The target is the chaperone NapD from Halomonas, and the binder is an antibody Fv. The site lies mainly on NapD's β-strands, where hydrophobic side chains sit among charged ones, and takes in a few loop residues.

Target sequence: MSDQLLHIISFIVHARPEALKQTAEWITQHSIGEVMGEDAAGKLVVVAEHTDEQQLLALMDHVREQPGVIDAAFVYHEVVDALTADEPHVQEGEQ

Starting Fv: VH: QVQLQQPGAELVMPGASVKLSCKASGYTFTMDFMHWVKQRPGEGLEWIGEILPVLDKINDNQKFKGKATLTVDKSSSTAYMQLSSLTSEDSAVYYCARADFLEYGYGAMDYWGQGTSVTVSS VL: DIQMTQSPSSLSASLGGKVTITCKASQDIYDYLAWYQHKPGKGPRLLIHYASRLAPGIPSRFSGSGSGRDYSFSISNLEPVDIATYYCLQFYRGYTFGAGTKLELK

A model of the two together, with the target as the first chain:
Amino acid sequence: MSDQLLHIISFIVHARPEALKQTAEWITQHSIGEVMGEDAAGKLVVVAEHTDEQQLLALMDHVREQPGVIDAAFVYHEVVDALTADEPHVQEGEQ
Amino acid sequence: QVQLQQPGAELVMPGASVKLSCKASGYTFTMDFMHWVKQRPGEGLEWIGEILPVLDKINDNQKFKGKATLTVDKSSSTAYMQLSSLTSEDSAVYYCARADFLEYGYGAMDYWGQGTSVTVSS
Amino acid sequence: DIQMTQSPSSLSASLGGKVTITCKASQDIYDYLAWYQHKPGKGPRLLIHYASRLAPGIPSRFSGSGSGRDYSFSISNLEPVDIATYYCLQFYRGYTFGAGTKLELK
């Protein structure tokens, strides 16, 4: 049986509007992130998953370093058993 | 210009369900949280829950689990809240409100509907 | 759950005067606090976000301050249009409104 935990994060990227397209392209092409949506006012919603949480933290740091990115902030962080990761759910910690 | 349109009133029978609507315009509906807030007559505001439409992600107040169900229809930019097993305790005004993370909104609920008055009659 | 204790529950003050309302959180909320004005028949209106920042279009006679668990909201130069109920909201973990403060003018 798998003992491996899967970390799933979603975060919002706040970028200058003119940097939005290239930031979304960098995330999609050069990172483990997936852009779930964008808003012309300078907002992207990004989801990523990895068994190593440090890869997710590194993703957010790399996004913050992109030209025209003002900030990246967590919305949700979920940890699930890797065998059950196909189930469509996200829970905030109630613990 | 951000607008949230809610029906003015609903009259419903005890034990029934009602589905309240909140039609949004003037912003990218999928990219902001939609909140629902309850106010009973003579009482304060109580947070029910939020939904982020792009992810279909819901965060509920524990008090309303089993009572309120939040959904969206992205194609019509409409948020819904279904209230089930209605009792007199559910008679209240219900607001929808948008929250924006950008600098001027910082997650605060900045635009609100006018509220739907739900009356549970005997 | 984070609890918010708002004081006072009601207030009466004179035109041109100043009032102060407080909210205390059950734990640190790191300035994730907003203040709302609510008048009957309308949706609430955001006045202050991040504890001290005026929302767009809000006059500077409204102000907010505080940190940690202890937050204050003030209205100076009171006008008749300020008759309303005021609420704080914490949004650090979940969303919790204070119980509200009803403001009346003498």

Residues are numbered sequentially along each chain, not by an antibody scheme. Every structure and binding change here is computed by a model, not measured. Each design is made from the best one so far, called the reference, and compared with it.

At the start, the heavy chain carries the interface. In CDR-H1, M31 lies against target G37, E38, D39, K43, L44 and V45. In CDR-H2, V54 and L55 cover target M36 and V45, while CDR-H3 places F101 on target I12 and L102 on target H14. Heavy-chain D32 and D100 both form salt bridges with target K43.

## Design 1: heavy-chain N59A

The heavy-chain N59A change seems to help predicted binding. The CDR-H2 asparagine has no stable target contact, and alanine only grazes target Y76 and E94. With so little contact gained, the benefit may come from removing a polar group or making room at the interface edge. This design becomes the reference.

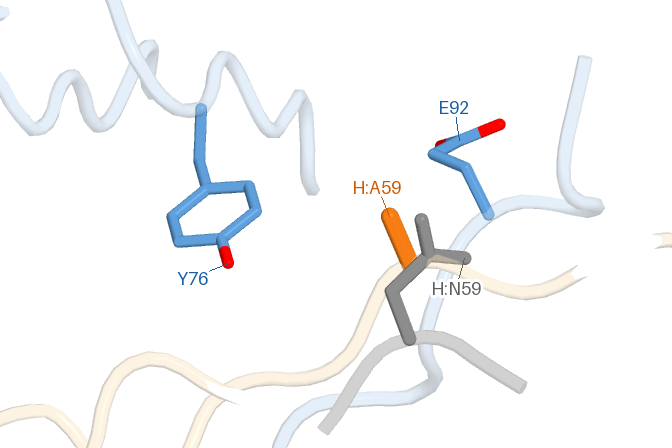
Heavy-chain N59A near target Y76 and E92, with the old side chain gray, the new one orange and target residues blue. Dashes in these pictures mark polar contacts in a single prediction; the text goes by what most predictions agree on, which may be fewer bonds.

## Design 2: heavy-chain Y106K / light-chain Y32K

In this binder, heavy-chain Y106K / light-chain Y32K boosts modelled binding. Neither tyrosine holds a lasting contact. Afterwards the pose shifts and heavy-chain K106 brushes target V75, while light-chain K32 stays unengaged. Added positive charge may suit this acidic target, but the contacts single out neither edit. Both are carried forward.

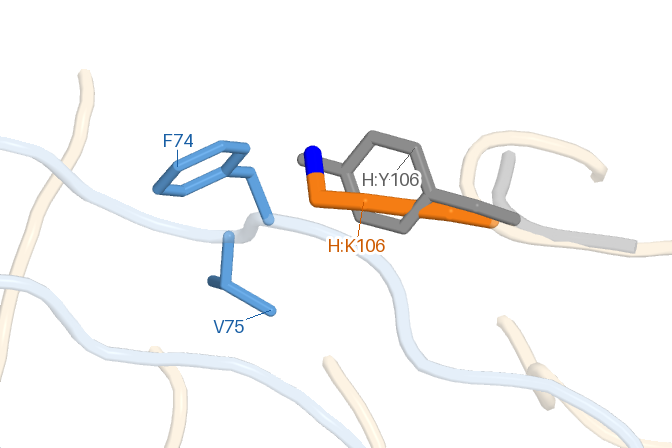
Heavy-chain Y106K beside target F74 and V75.

## Design 3: heavy-chain M31A/L55I

The heavy-chain M31A/L55I variant shows much poorer predicted binding. It has no reliable pose, so only the old contacts offer clues. Alanine probably cannot fill methionine's place between target D39 and V45. Isoleucine branches closer to the backbone than leucine and may fit less well against target M36, V45, V47 and Y76. Neither edit is kept.

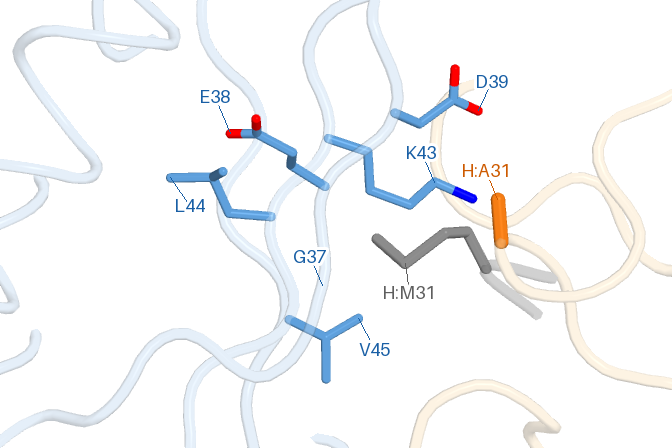
Heavy-chain M31A laid onto the reference pose, with target G37, E38, D39, K43, L44 and V45.

## Design 4: heavy-chain V54Y

Swap in heavy-chain V54Y and the Fv is predicted to end up a far weaker binder. Valine sits against target M36 and V45, whereas the tyrosine variant cannot be placed with confidence. As the only edit, it suggests that this hydrophobic spot lacks room for a large ring with a polar tip. Valine stays.

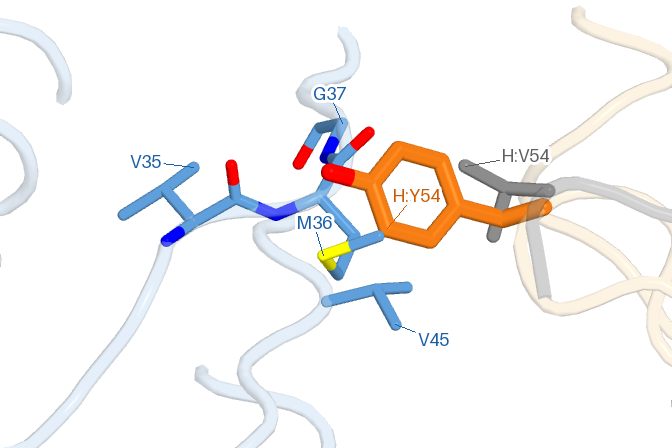
Heavy-chain V54Y laid onto the reference pose, with target V35, M36, G37 and V45.

## Design 5: heavy-chain M31F/F101I

In the heavy-chain M31F/F101I variant, the computed interaction with the target is greatly weakened. F31 reaches the same target residues as methionine, but I101 trades packing against target I12 and A73 for glancing contact with I12, F74 and V75.

The pose shifts, and three heavy-chain contacts go: the D32 salt bridge to target K43, L52 on target Y76, and V54 on target M36. Heavy-chain L102 gains target I12, and K106 hydrogen-bonds to the target V75 backbone, apparently without compensating. Both edits are dropped.

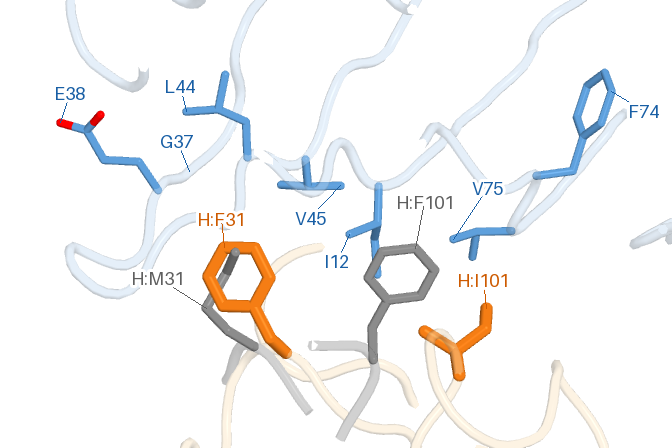
Heavy-chain M31F/F101I with target I12, G37, E38, L44, V45, F74 and V75.

## Design 6: heavy-chain G105M / light-chain F91Y

For binding to NapD, heavy-chain G105M / light-chain F91Y is computed to be favorable. Glycine makes no stable contact, while methionine reaches from CDR-H3 onto target I12, H14, D71 and A73. Light-chain position 91 is unengaged either way. The added packing is the likelier cause, although the edits are not tested apart. Both enter the reference.

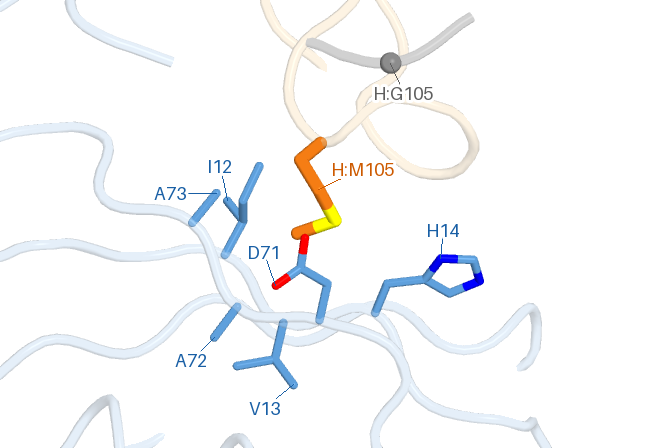
Heavy-chain G105M, with the old binder laid onto the new pose, near target I12, V13, H14, D71, A72 and A73.

## Design 7: heavy-chain M31K / light-chain Y92W

The heavy-chain M31K / light-chain Y92W change seems to hurt modelled binding badly. No dependable pose emerges. In the reference, light-chain Y92 only skims target Q95, whereas heavy-chain M31 is extensively packed. Lysine is about as long as methionine, but its charge may be costly beside target K43 and V45, despite the acids nearby. The reference stands.

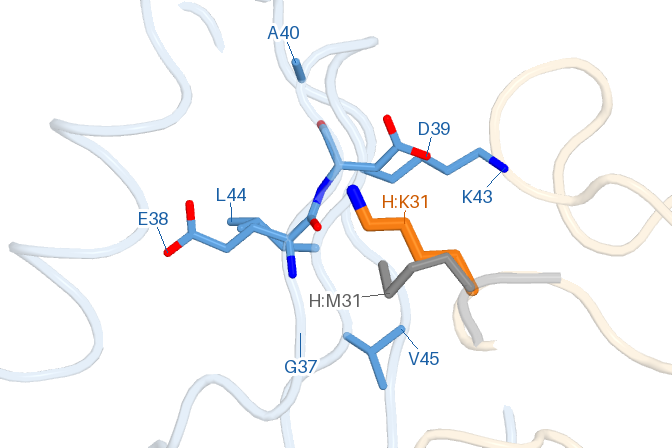
Heavy-chain M31K laid onto the reference pose, with target G37 to A40 and K43 to V45.

## Design 8: heavy-chain M105G / light-chain K32Y

In this binder, heavy-chain M105G / light-chain K32Y sharply reduces predicted binding. Both edits restore starting residues. Methionine's packing against target I12, H14, D71 and A73 shrinks to a faint touch on A73, and light-chain position 32 remains without a stable contact. This supports a role for M105, though the lost charge may matter too. Neither reversal is kept.

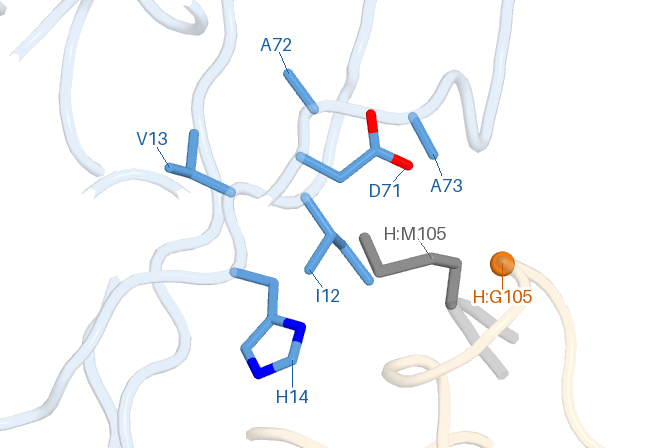
Heavy-chain M105G with target I12, V13, H14, D71, A72 and A73.

## Design 9: heavy-chain D32Y/L102F

The heavy-chain D32Y/L102F variant shows much poorer computed binding. Tyrosine gives up the salt bridge to target K43 and merely brushes K43 and D39. F102 keeps target H14 and K43 but loses A41. As the pose moves, heavy-chain E50 loses its hydrogen bond to target Y76, and heavy-chain L55 leaves target V47. The broken charge pair is a plausible contributor, and both edits are discarded.

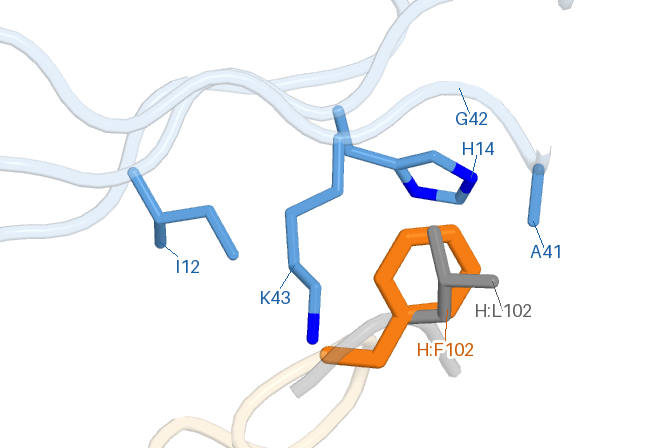
Heavy-chain L102F with target I12, H14, A41, G42 and K43.

## Design 10: heavy-chain F101Y

Swap in heavy-chain F101Y and the Fv is expected to bind more weakly. In the current reference, phenylalanine rests on target I12, K43 and V45. Tyrosine keeps I12 but exchanges the other two for V75. The only addition is a hydroxyl, which this largely nonpolar spot seems to accommodate poorly. Phenylalanine stays.

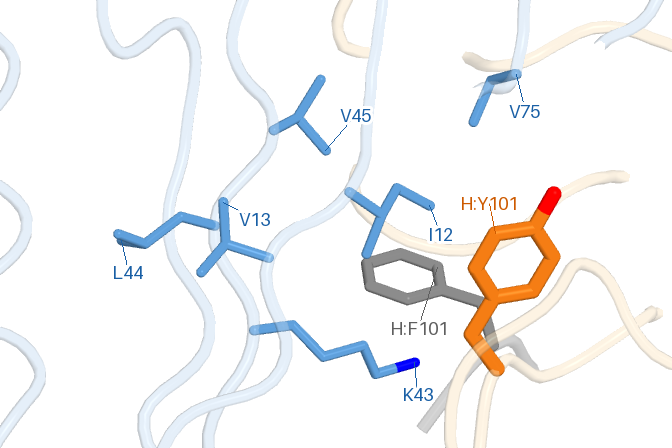
Heavy-chain F101Y with target I12, V13, K43, L44, V45 and V75.

## Design 11: heavy-chain A59W / light-chain R93H

In the heavy-chain A59W / light-chain R93H variant, the predicted interaction is much weakened. Tryptophan presses against target V75 and Y76, where alanine only grazes Y76. Light-chain position 93 has no stable contact in either form.

The pose shifts and heavy-chain T28 gains packing with target D39, but heavy-chain F33, E50 and L55 lose target V75, Y76 and V47, respectively. The large ring may win its own contacts at its neighbors' expense. Neither edit is retained.

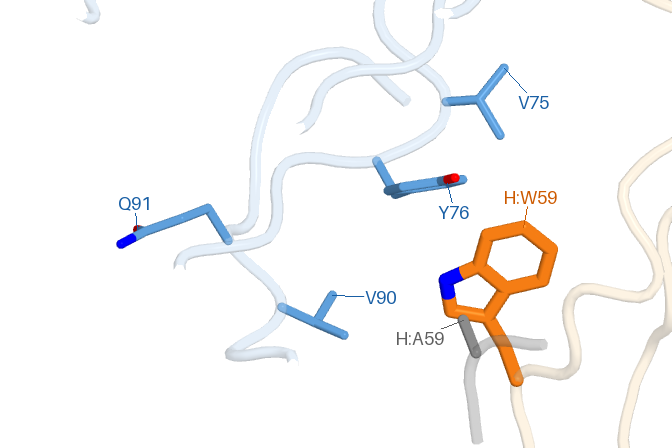
Heavy-chain A59W with target V75, Y76, V90 and Q91.

## Design 12: heavy-chain F101Y / light-chain Y95L

Against NapD, heavy-chain F101Y / light-chain Y95L is predicted to be unfavorable. Heavy-chain Y101 holds target I12 and K43 but again loses V45, and the light-chain edit removes a marginal contact with target Q95. Given design 10, F101Y could account for the decline by itself. The reference is unchanged.

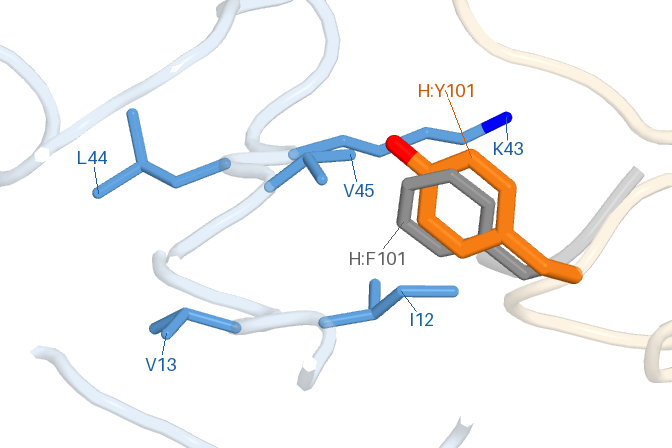
Heavy-chain F101Y with target I12, V13, K43, L44 and V45.

## Design 13: heavy-chain M31Q/V54L

The heavy-chain M31Q/V54L change seems to hurt computed binding severely. The model finds no trustworthy pose. Both original residues contact target V45, so the edits affect the same patch. Glutamine may be too polar and leucine too large, but their effects cannot be separated. Both are dropped.

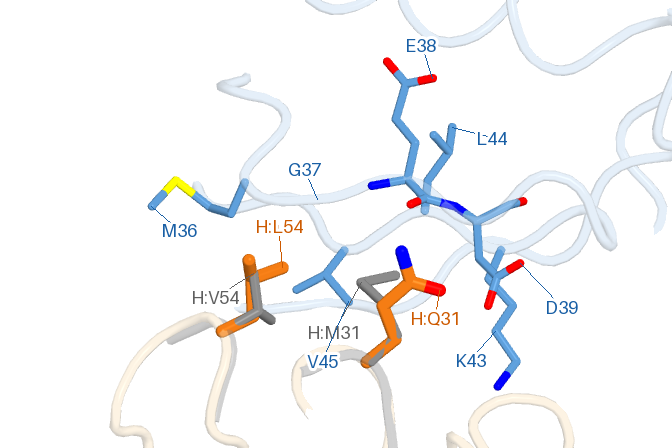
Heavy-chain M31Q/V54L laid onto the reference pose, with target M36 to D39 and K43 to V45.

## Design 14: heavy-chain L102G/K106G

In this binder, heavy-chain L102G/K106G greatly reduces expected binding. Leucine's packing against target H14, A41 and K43 dwindles to a light touch on H14. Position 106 loses its slight contact with target I12, and the pose shifts. Besides removing surface and charge, two glycines probably loosen CDR-H3. Neither is kept.

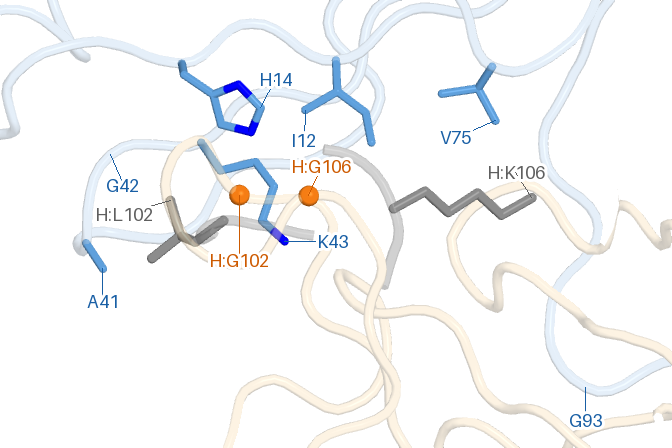
Heavy-chain L102G/K106G with target I12, H14, A41, G42, K43, V75 and G93.

## Design 15: heavy-chain K106Y / light-chain Y91H

The heavy-chain K106Y / light-chain Y91H variant shows poorer modelled binding. Only lysine's faint contact with target I12 disappears, and light-chain position 91 stays unengaged, so the contacts explain little. Losing a positive charge may contribute, in line with design 2. The reference holds.

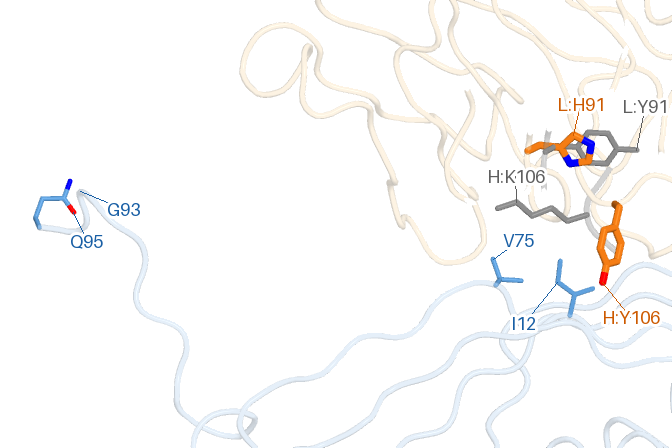
Heavy-chain K106Y / light-chain Y91H with target I12, V75, G93 and Q95.

## Design 16: heavy-chain L102Y/K106R

Swap in heavy-chain L102Y/K106R and the Fv is predicted to bind about as well as the reference. Y102 loses leucine's contacts, and R106 grazes target V75 instead of I12. In the shifted pose, heavy-chain F101 and Y104 take up target H14, and Y104 also reaches target I70. This repacking may offset the loss. The edits are not carried forward.

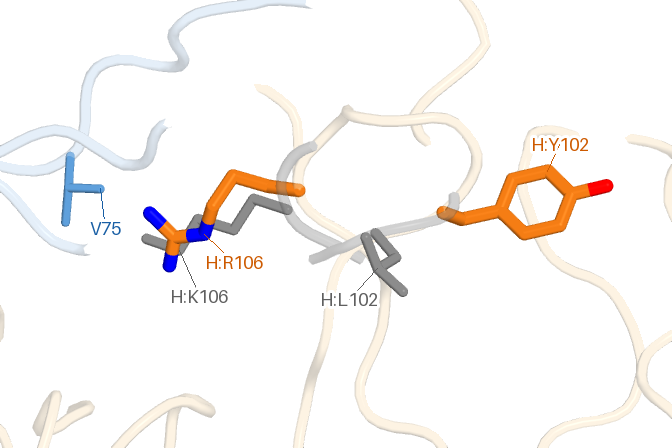
Heavy-chain L102Y/K106R near target V75, with the old binder laid onto the new pose.

## Design 17: light-chain G94L

In the light-chain G94L variant, the modelled interaction is essentially preserved. A glancing contact with target Q95 gives way to one with target E94. The target's polar C-terminal end seems to offer leucine little to pack against. Glycine stays.

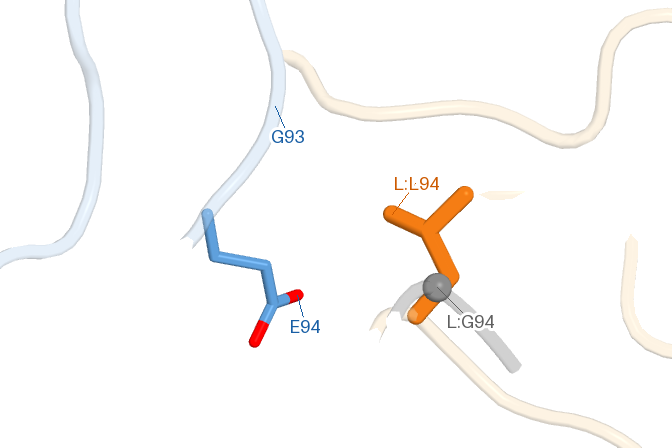
Light-chain G94L with target G93 and E94.

## Design 18: heavy-chain A59Y / light-chain Y95S

For binding to NapD, heavy-chain A59Y / light-chain Y95S is computed to be strongly unfavorable. Heavy-chain position 59 goes from grazing target Y76 to lying against target E92, and the light-chain serine loses the slight contact with target Q95.

Heavy-chain E50 loses its hydrogen bond to target Y76 and sits near the like charge of target E92, while heavy-chain L55 loses target V47. As in design 11, bulk at position 59 may disturb its neighbors, though it is not tested alone. Both edits are dropped.

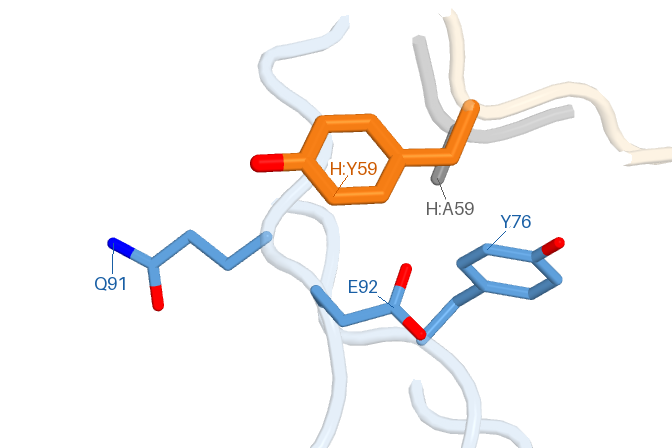
Heavy-chain A59Y with target Y76, Q91 and E92.

## The final design and what NapD wants

Design 6 is the best overall, with far better predicted binding than the start and a confidently modelled interface. It carries heavy-chain N59A/G105M/Y106K and light-chain Y32K/F91Y.

Final Fv: VH: QVQLQQPGAELVMPGASVKLSCKASGYTFTMDFMHWVKQRPGEGLEWIGEILPVLDKIADNQKFKGKATLTVDKSSSTAYMQLSSLTSEDSAVYYCARADFLEYMKGAMDYWGQGTSVTVSS VL: DIQMTQSPSSLSASLGGKVTITCKASQDIYDKLAWYQHKPGKGPRLLIHYASRLAPGIPSRFSGSGSGRDYSFSISNLEPVDIATYYCLQYYRGYTFGAGTKLELK

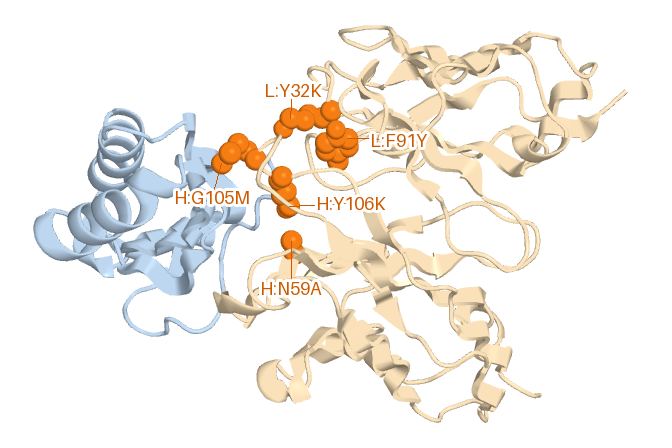
The whole final complex, with the target pale blue, the binder pale orange and side chains that differ from the start as orange spheres.

The predictions favor closely fitted hydrophobic side chains on the heavy chain. M31, V54 and L55 gather around target V45, F101 spans target I12, K43 and V45, and M105 extends the packing to target H14, D71 and A73. Heavy-chain L102 also covers target H14, although neighboring aromatic residues can apparently take over. Around this core, heavy-chain D32 and D100 pair with target K43 and heavy-chain K57 with target E78, while heavy-chain E50 hydrogen-bonds to target Y76.

The predictions also favor a small residue at heavy-chain 59 and, more tentatively, a positive one at heavy-chain 106. The light chain makes little direct contact.

The clearest thing to avoid is tyrosine at heavy-chain 54 or 101, each tested alone. Paired edits also argue against replacing heavy-chain M31 or D32, placing large rings at heavy-chain 59, or cutting CDR-H3 side chains back to glycine.